# Designing a minibinder for a bacterial ASCH domain

The binder covers an arginine-rich surface on its target, a bacterial ASCH domain-containing protein. Two positively charged loops provide much of this surface, together with a less polar patch of alanine, tyrosine and methionine. Every structure and outcome described here is a computational prediction, and none comes from a binding experiment.

Target sequence: MVAYNFKKQFVPLIEAGLKRQTIRAPRKRHTKPGEAIQLYTGMRTRACRKLVNPDPICISVEPLLMNDELGIKLDDRWLSQNALETLAVADGFSDWESCSRFFETVHGLPFQGVLIKWEPQEDNQ

Starting binder, 66 residues: MSPEFRLFLEMERFVARALQNGISEDDAASDVLDEFGVTAEEYGRIYEAYAPRFESREELFRYADQ

The two are predicted to dock like this:
Amino acid sequence: MVAYNFKKQFVPLIEAGLKRQTIRAPRKRHTKPGEAIQLYTGMRTRACRKLVNPDPICISVEPLLMNDELGIKLDDRWLSQNALETLAVADGFSDWESCSRFFETVHGLPFQGVLIKWEPQEDNQ
Amino acid sequence: MSPEFRLFLEMERFVARALQNGISEDDAASDVLDEFGVTAEEYGRIYEAYAPRFESREELFRYADQ
């Protein structure tokens, strides 16, 4: 199972089920649809803990390009302004402007990576 | 060198290589779990035991290469 570490600002949104996606740069291996994923905060500290139990299931992994002038391209198409703002809020930001500033600071723009979405598993077993 | 410190050193070498390839620190740290077959709790303990002894990854590598 692939693990993902989250900054403190996203923790309440993930725990509340309001953030069910993450945008990530390329790495050795990302998750794939149907695979359980581990969501952590505080990696490399004694405060490290899992955010969602049971582990949620990846439902999609889409190629993503982020450009400060053009917005976000998913697969082969650029998002409309409304879709762009909706995605930014779903990713845990106030709006696209805040989202783009975060990614510019952390990765630089243009940014190429993936959009990963998950769905919670039922905690009835 | 203790086996646990050697493990920490290899984890830090893995992270350094990941960073050179444009992987974020957070993603590199998460990749350690799968690469080394450790739990997040084990990684957190190992990291806190050894990382504070050095001011940087570069200092760690210099120490290990003596």

Helix 2 of the binder meets the target's charge with acidic side chains. Binder D27 forms salt bridges with target R24 and R27, while binder E25, D26, D31 and E35 pair with target R44, K7, R27 and K28, respectively. Binder S30 and L33 rest against target A3 and M43. Helix 3 covers target Y40 and the loop from M43 to R46.

Each candidate is made by mutating the current lead, the best binder so far, which at first is the starting design.

## Y43F/E48V

The Y43F/E48V candidate ranks lower than the starting design. In helix 3, Y43 lies against target M43 and R44, while E48 touches target T45 and holds R46 through a salt bridge and a backbone hydrogen bond. Phenylalanine lacks the tyrosine hydroxyl, and valine can make neither of glutamate's polar interactions. The candidate cannot be placed reliably on the target, so its new contacts are unknown.

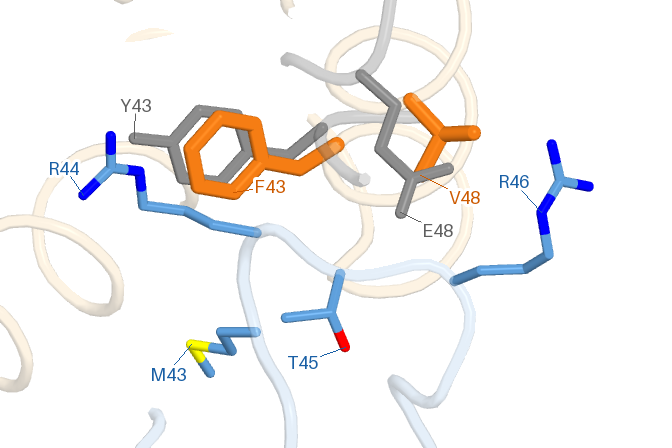
Y43F/E48V near target M43, R44, T45 and R46, with old side chains in gray, new ones in orange and target residues in blue. Each close-up shows one of several predicted models, with close polar atoms joined by dashes; a bond that most other predictions lack is treated as absent in the text.

## A40V

A40V leaves the ranking about the same. The larger side chain in helix 3 keeps alanine's contact with target Y40 and also reaches M43, and binder D26 gains packing against target N5. However, binder D27 loses its hold on target R27, and E48 loses its backbone hydrogen bond. These gains and losses may cancel, and the mutation is not kept.

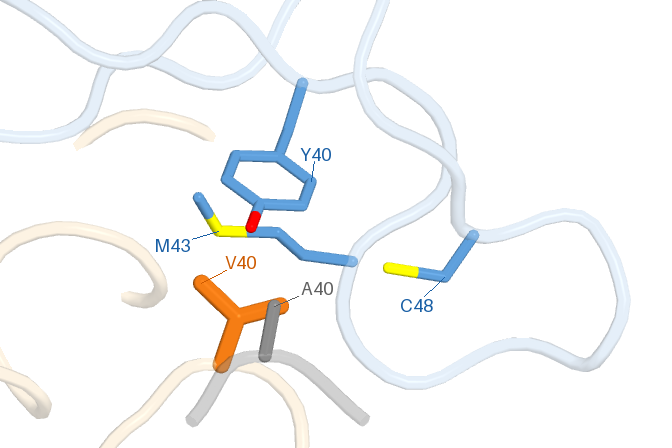
A40V beside target Y40, M43 and C48.

## A40K/E48D

Together, A40K/E48D are computed to be unfavorable. Lysine puts a long, positive side chain where alanine sits against target Y40. Aspartate keeps the charge of E48 but is shorter, so it may reach target R46 less well. With no trustworthy model of the new complex, either mutation could be responsible.

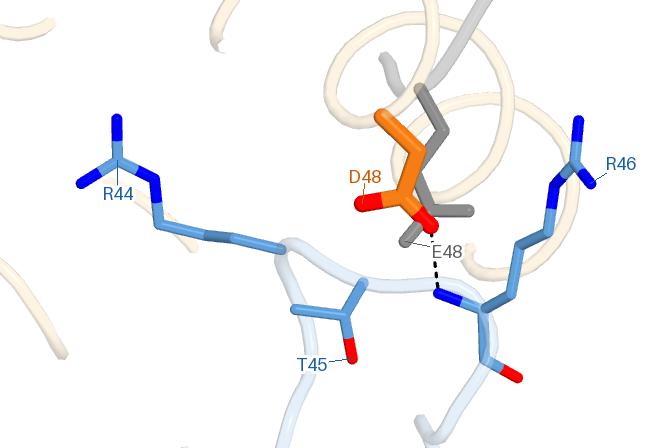
E48D with target R44, T45 and R46.

## D27G/E48K

D27G/E48K is predicted to weaken binding. Glycine removes the carboxylate that pairs with target R24 and R27, and lysine reverses the charge facing target R46. No dependable binding arrangement emerges, plausibly because the charge match suffers at both basic loops at once.

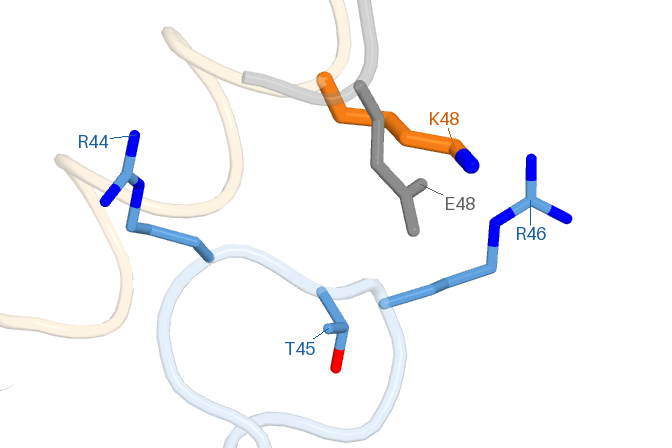
E48K alongside target R44, T45 and R46.

## D31K/Y47F

The candidate carrying D31K/Y47F underperforms in silico. In the current lead, D31 forms a salt bridge with target R27, and Y47 leans on target R44. Lysine could repel the former arginine, while phenylalanine offers the latter a ring without a hydroxyl. The binder's position becomes uncertain, and the two effects cannot be separated.

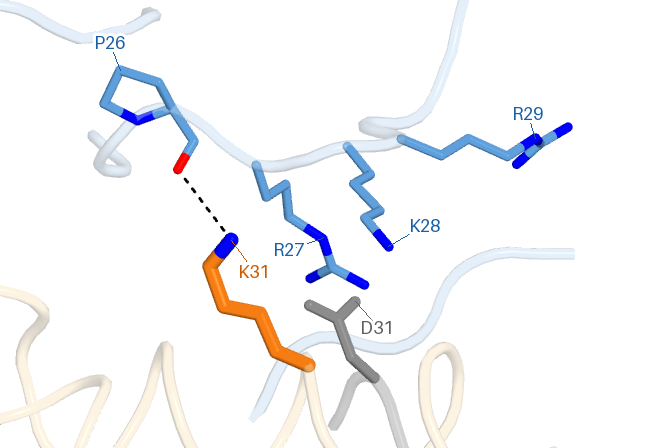
D31K near target P26, R27, K28 and R29.

## L33F/Y47E

L33F/Y47E is predicted to destabilize the complex. Phenylalanine may be too bulky where L33 meets target M43. Glutamate at position 47 seems to suit target R44 in charge, but it gives up the aromatic face against which that arginine rests. Both explanations are tentative because the new interface cannot be modelled with confidence.

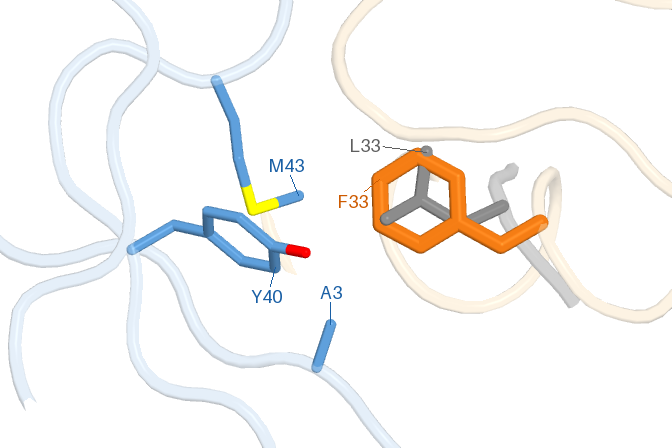
L33F among target A3, Y40 and M43.

## S30W/E48H

With S30W/E48H, the binder ranks lower. The small S30 sits against target A3 and hydrogen-bonds to the backbone of target N5, probably leaving little room for tryptophan. Histidine, being mostly neutral, is unlikely to replace the salt bridge from E48 to target R46. The prediction settles on no reliable placement, so neither idea can be checked.

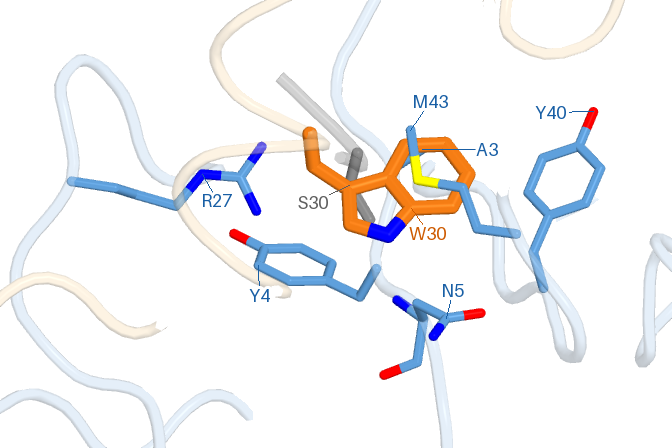
S30W with target A3, Y4, N5, R27, Y40 and M43.

## G44A

G44A is computed to be roughly neutral. Glycine in helix 3 only grazes target R44 and T45, whereas the alanine methyl group rests on that arginine. Meanwhile, binder E48 loses its hydrogen bond to the backbone of target R46, which may offset the added packing. The starting design remains the current lead.

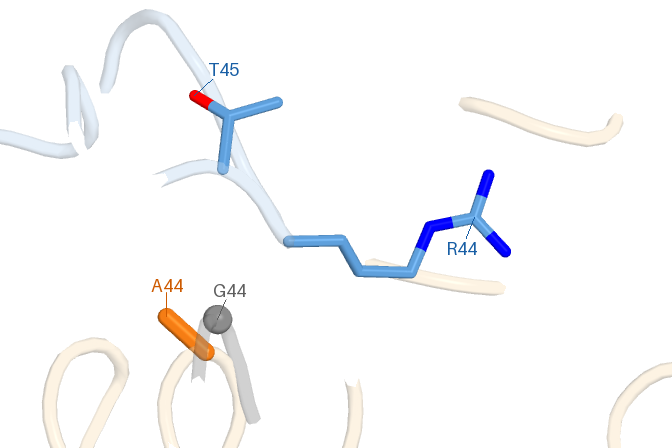
G44A next to target R44 and T45.

## N21E

N21E ranks higher, and this candidate becomes the current lead. Position 21 lies in helix 1, where neither asparagine nor glutamate makes a lasting contact with the target, so contacts do not explain the gain. Extra negative charge might attract the basic surface from a distance, or glutamate might support the helix better than asparagine does.

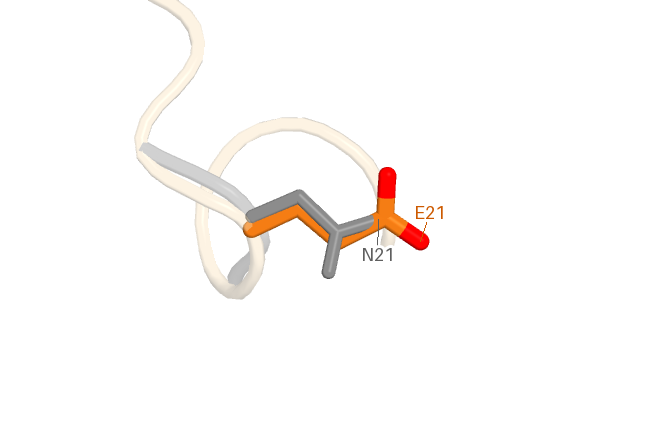
N21E, with no target residue close enough to be drawn.

## L7R/D34S

Adding L7R/D34S is predicted to strengthen binding, and both mutations join N21E in the current lead. Position 7 in helix 1 has no persistent target contact before or after. D34 in helix 2 brushes target M1, and serine gives up even that. Elsewhere, binder D27 gains a backbone hydrogen bond with target R27. A subtle reseating of helix 2 may be involved, but neither mutation can be credited alone.

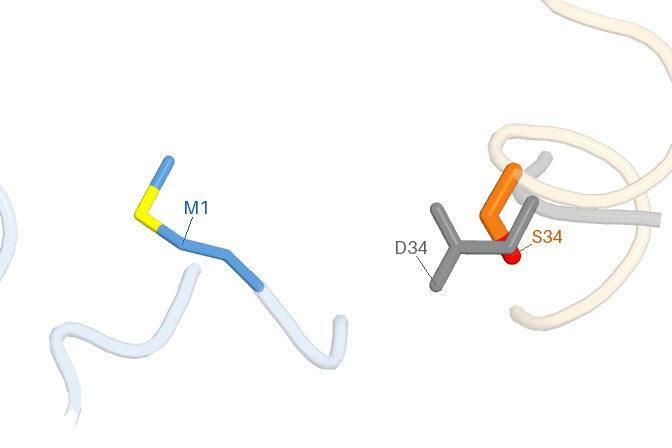
D34S near target M1.

## I23V/A29L

I23V/A29L ranks far lower than the new lead. Shortening loop residue I23 removes its packing against target R27 and K28. Leucine at position 29 keeps alanine's contact with target R44 and adds M43, yet binder E25, D27 and S30 lose their packing against target R44, R27 and A3, respectively. The larger residue may push helix 2 out of place, the smaller may loosen the loop, or both.

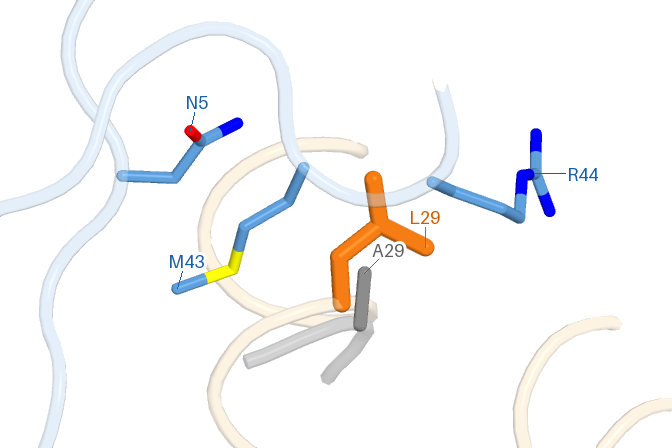
A29L with target N5, M43 and R44.

## D27E/Y47H

The pair D27E/Y47H is computed to be strongly unfavorable. D27 now combines salt bridges to target R24 and R27 with packing and a backbone hydrogen bond, a geometry that the longer glutamate may disturb despite its equal charge. Histidine offers target R44 a smaller, more polar ring than Y47 does. No credible bound arrangement is found to show which matters more.

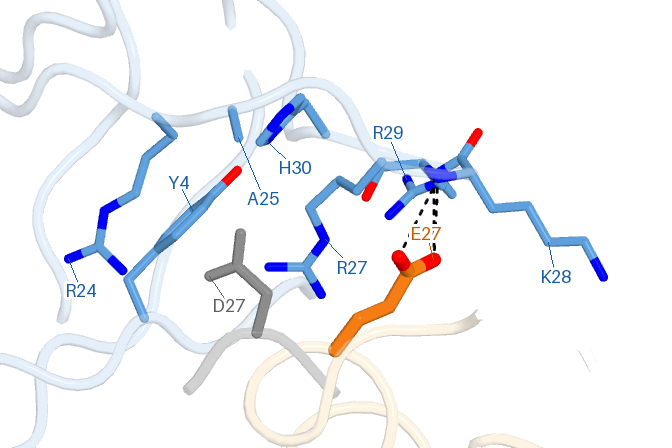
D27E amid target residues including Y4, R24, R27 and H30.

## S30A

On its own, S30A underperforms in silico. Serine and alanine both lie against target A3, and the starting design's hydrogen bond from S30 to target N5 is already absent from the current lead's contacts. The serine hydroxyl appears useful, although the contacts do not reveal why.

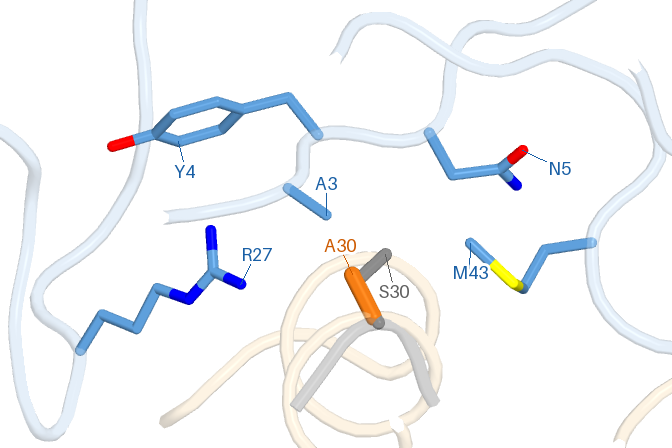
S30A beside target A3, Y4, N5, R27 and M43.

## D27G/E35M

D27G/E35M is predicted to weaken binding greatly. Glycine keeps only a glancing contact with target R27 in place of the aspartate's network, and methionine loses the salt bridge from E35 to target K28. Binder L33 also comes away from target M43. Losing these charge pairs probably loosens helix 2, though each mutation's share is unknown.

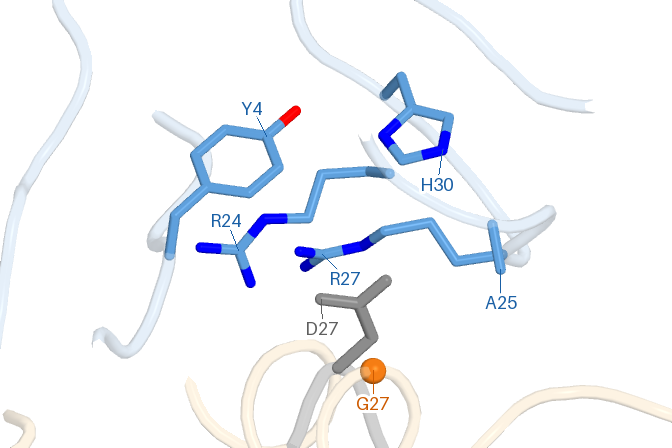
D27G with target Y4, R24, A25, R27 and H30.

## Y43W/E48Q

A large destabilization of the complex is predicted for Y43W/E48Q. Tryptophan stays against target R44 but loses tyrosine's contact with M43. Glutamine hydrogen-bonds to the backbone of target R44 and abandons the contacts that E48 makes with T45 and R46. A neutral amide cannot form the salt bridge, which may explain part of the drop, but the bulkier ring could also contribute.

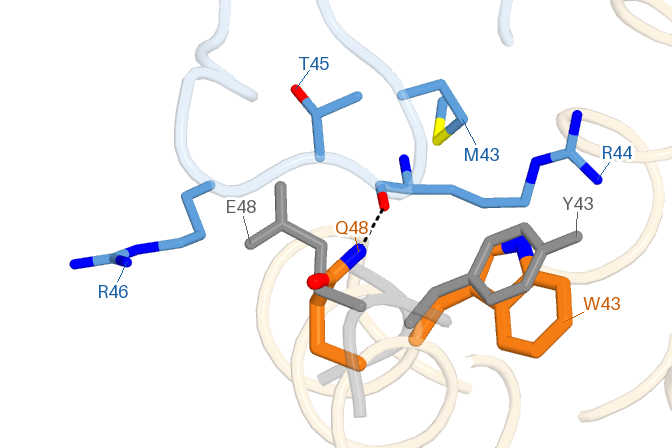
Y43W/E48Q along target M43, R44, T45 and R46.

## F14Y/S24T

F14Y/S24T outperforms the current lead in silico, and both mutations are carried forward. Position 14 in helix 1 has no stable target contact with either ring. In the loop before helix 2, threonine lightly touches target A25 and H107, where serine has no consistent partner. Such faint contact hardly explains the gain, and an effect on the binder's own structure is also possible.

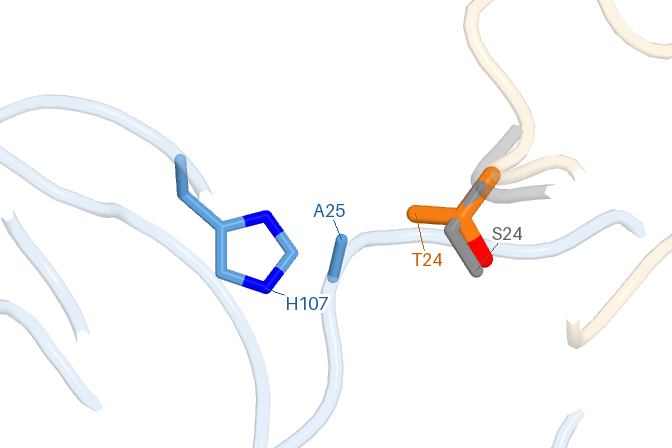
S24T near target A25 and H107.

## S30A in the F14Y/S24T background

Made in the updated lead, S30A again ranks lower. Alanine preserves the contact with target A3, but this time binder I23 loses its packing against target R27. The same outcome in two backgrounds strengthens the case for serine, even though the mechanism remains unclear.

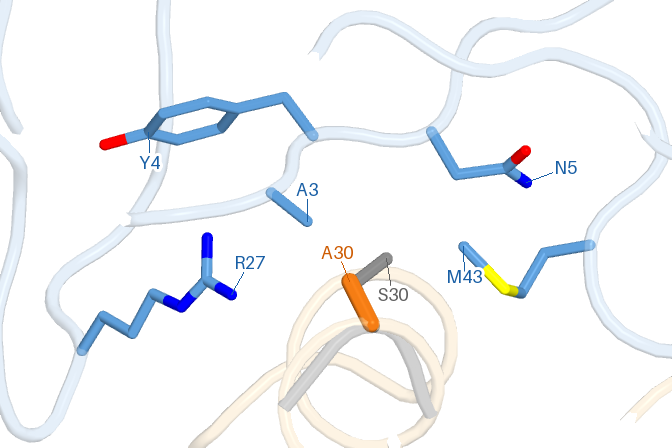
S30A with target A3, Y4, N5, R27 and M43.

## G22L

G22L makes little difference to predicted binding and is not kept. Glycine and leucine at this loop position both merely skim target P26. The added hydrophobic side chain apparently finds little surface to bury itself against.

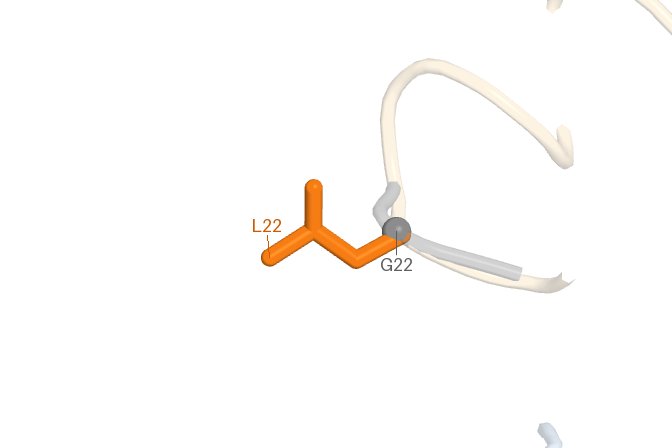
G22L, shown with no target residue near enough to draw.

## D26E/E41Q

D26E/E41Q ranks about level with the current lead, which stays unchanged. Glutamate at position 26 preserves aspartate's hydrogen bond and packing with target N5. In helix 3, glutamine gains a hydrogen bond to the backbone of target C48, where E41 has no regular contact. That bond brings no clear net benefit, perhaps because the mutation also removes a negative charge.

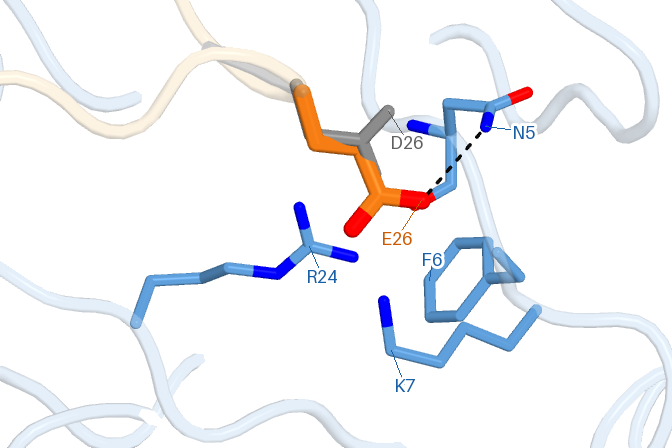
D26E beside target N5, F6, K7 and R24.

## The final design and what the target wants

The best design carries L7R/F14Y/N21E/S24T/D34S. It ranks far higher than the starting design, and its interface is predicted with confidence.

Final sequence: MSPEFRRFLEMERYVARALQEGITEDDAASDVLSEFGVTAEEYGRIYEAYAPRFESREELFRYADQ

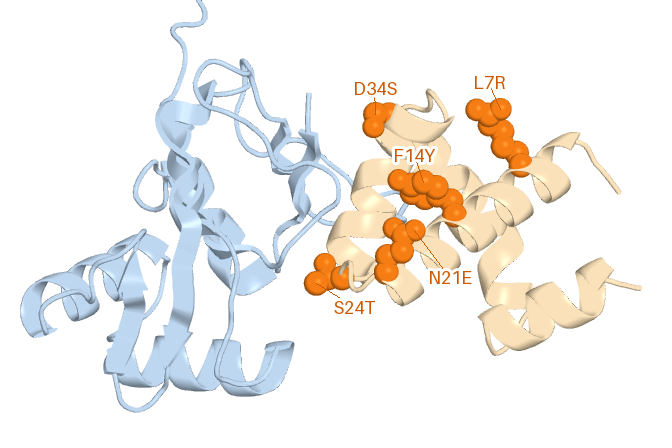
The final complex, with the target in pale blue, the binder in pale orange and side chains that differ from the start as orange spheres.

The predictions favor a binder that places carboxylates against the target's arginines. Binder D27 pairs with target R24 and R27, D31 with target R27, E25 with target R44, and E48 with target R46. Every candidate that alters D27, D31 or E48 ranks lower, even when the charge is conserved, although each also carries a second mutation. Binder position 26, facing target N5, appears to accept either acid.

Around these charges, the predictions favor closely fitted packing. Binder Y43 and Y47 present aromatic rings to target R44, with the small A29 against the same residue. Binder I23 supplies an aliphatic surface for target R27 and K28, as L33 does for target Y40 and M43, and binder position 40 tolerates alanine or valine. Against target A3, serine is preferred to alanine at binder position 30, a comparison that single mutations isolate.

The computed results argue against positive or neutral replacements for the central acids, and against added bulk at binder positions 29, 30, 33 and 43, though this evidence comes from paired mutations. An extra contact does not guarantee a higher ranking. All the retained mutations lie at the edge of the interface or away from it, so the predictions favor preserving the contact residues of helices 2 and 3 while refining the positions around them.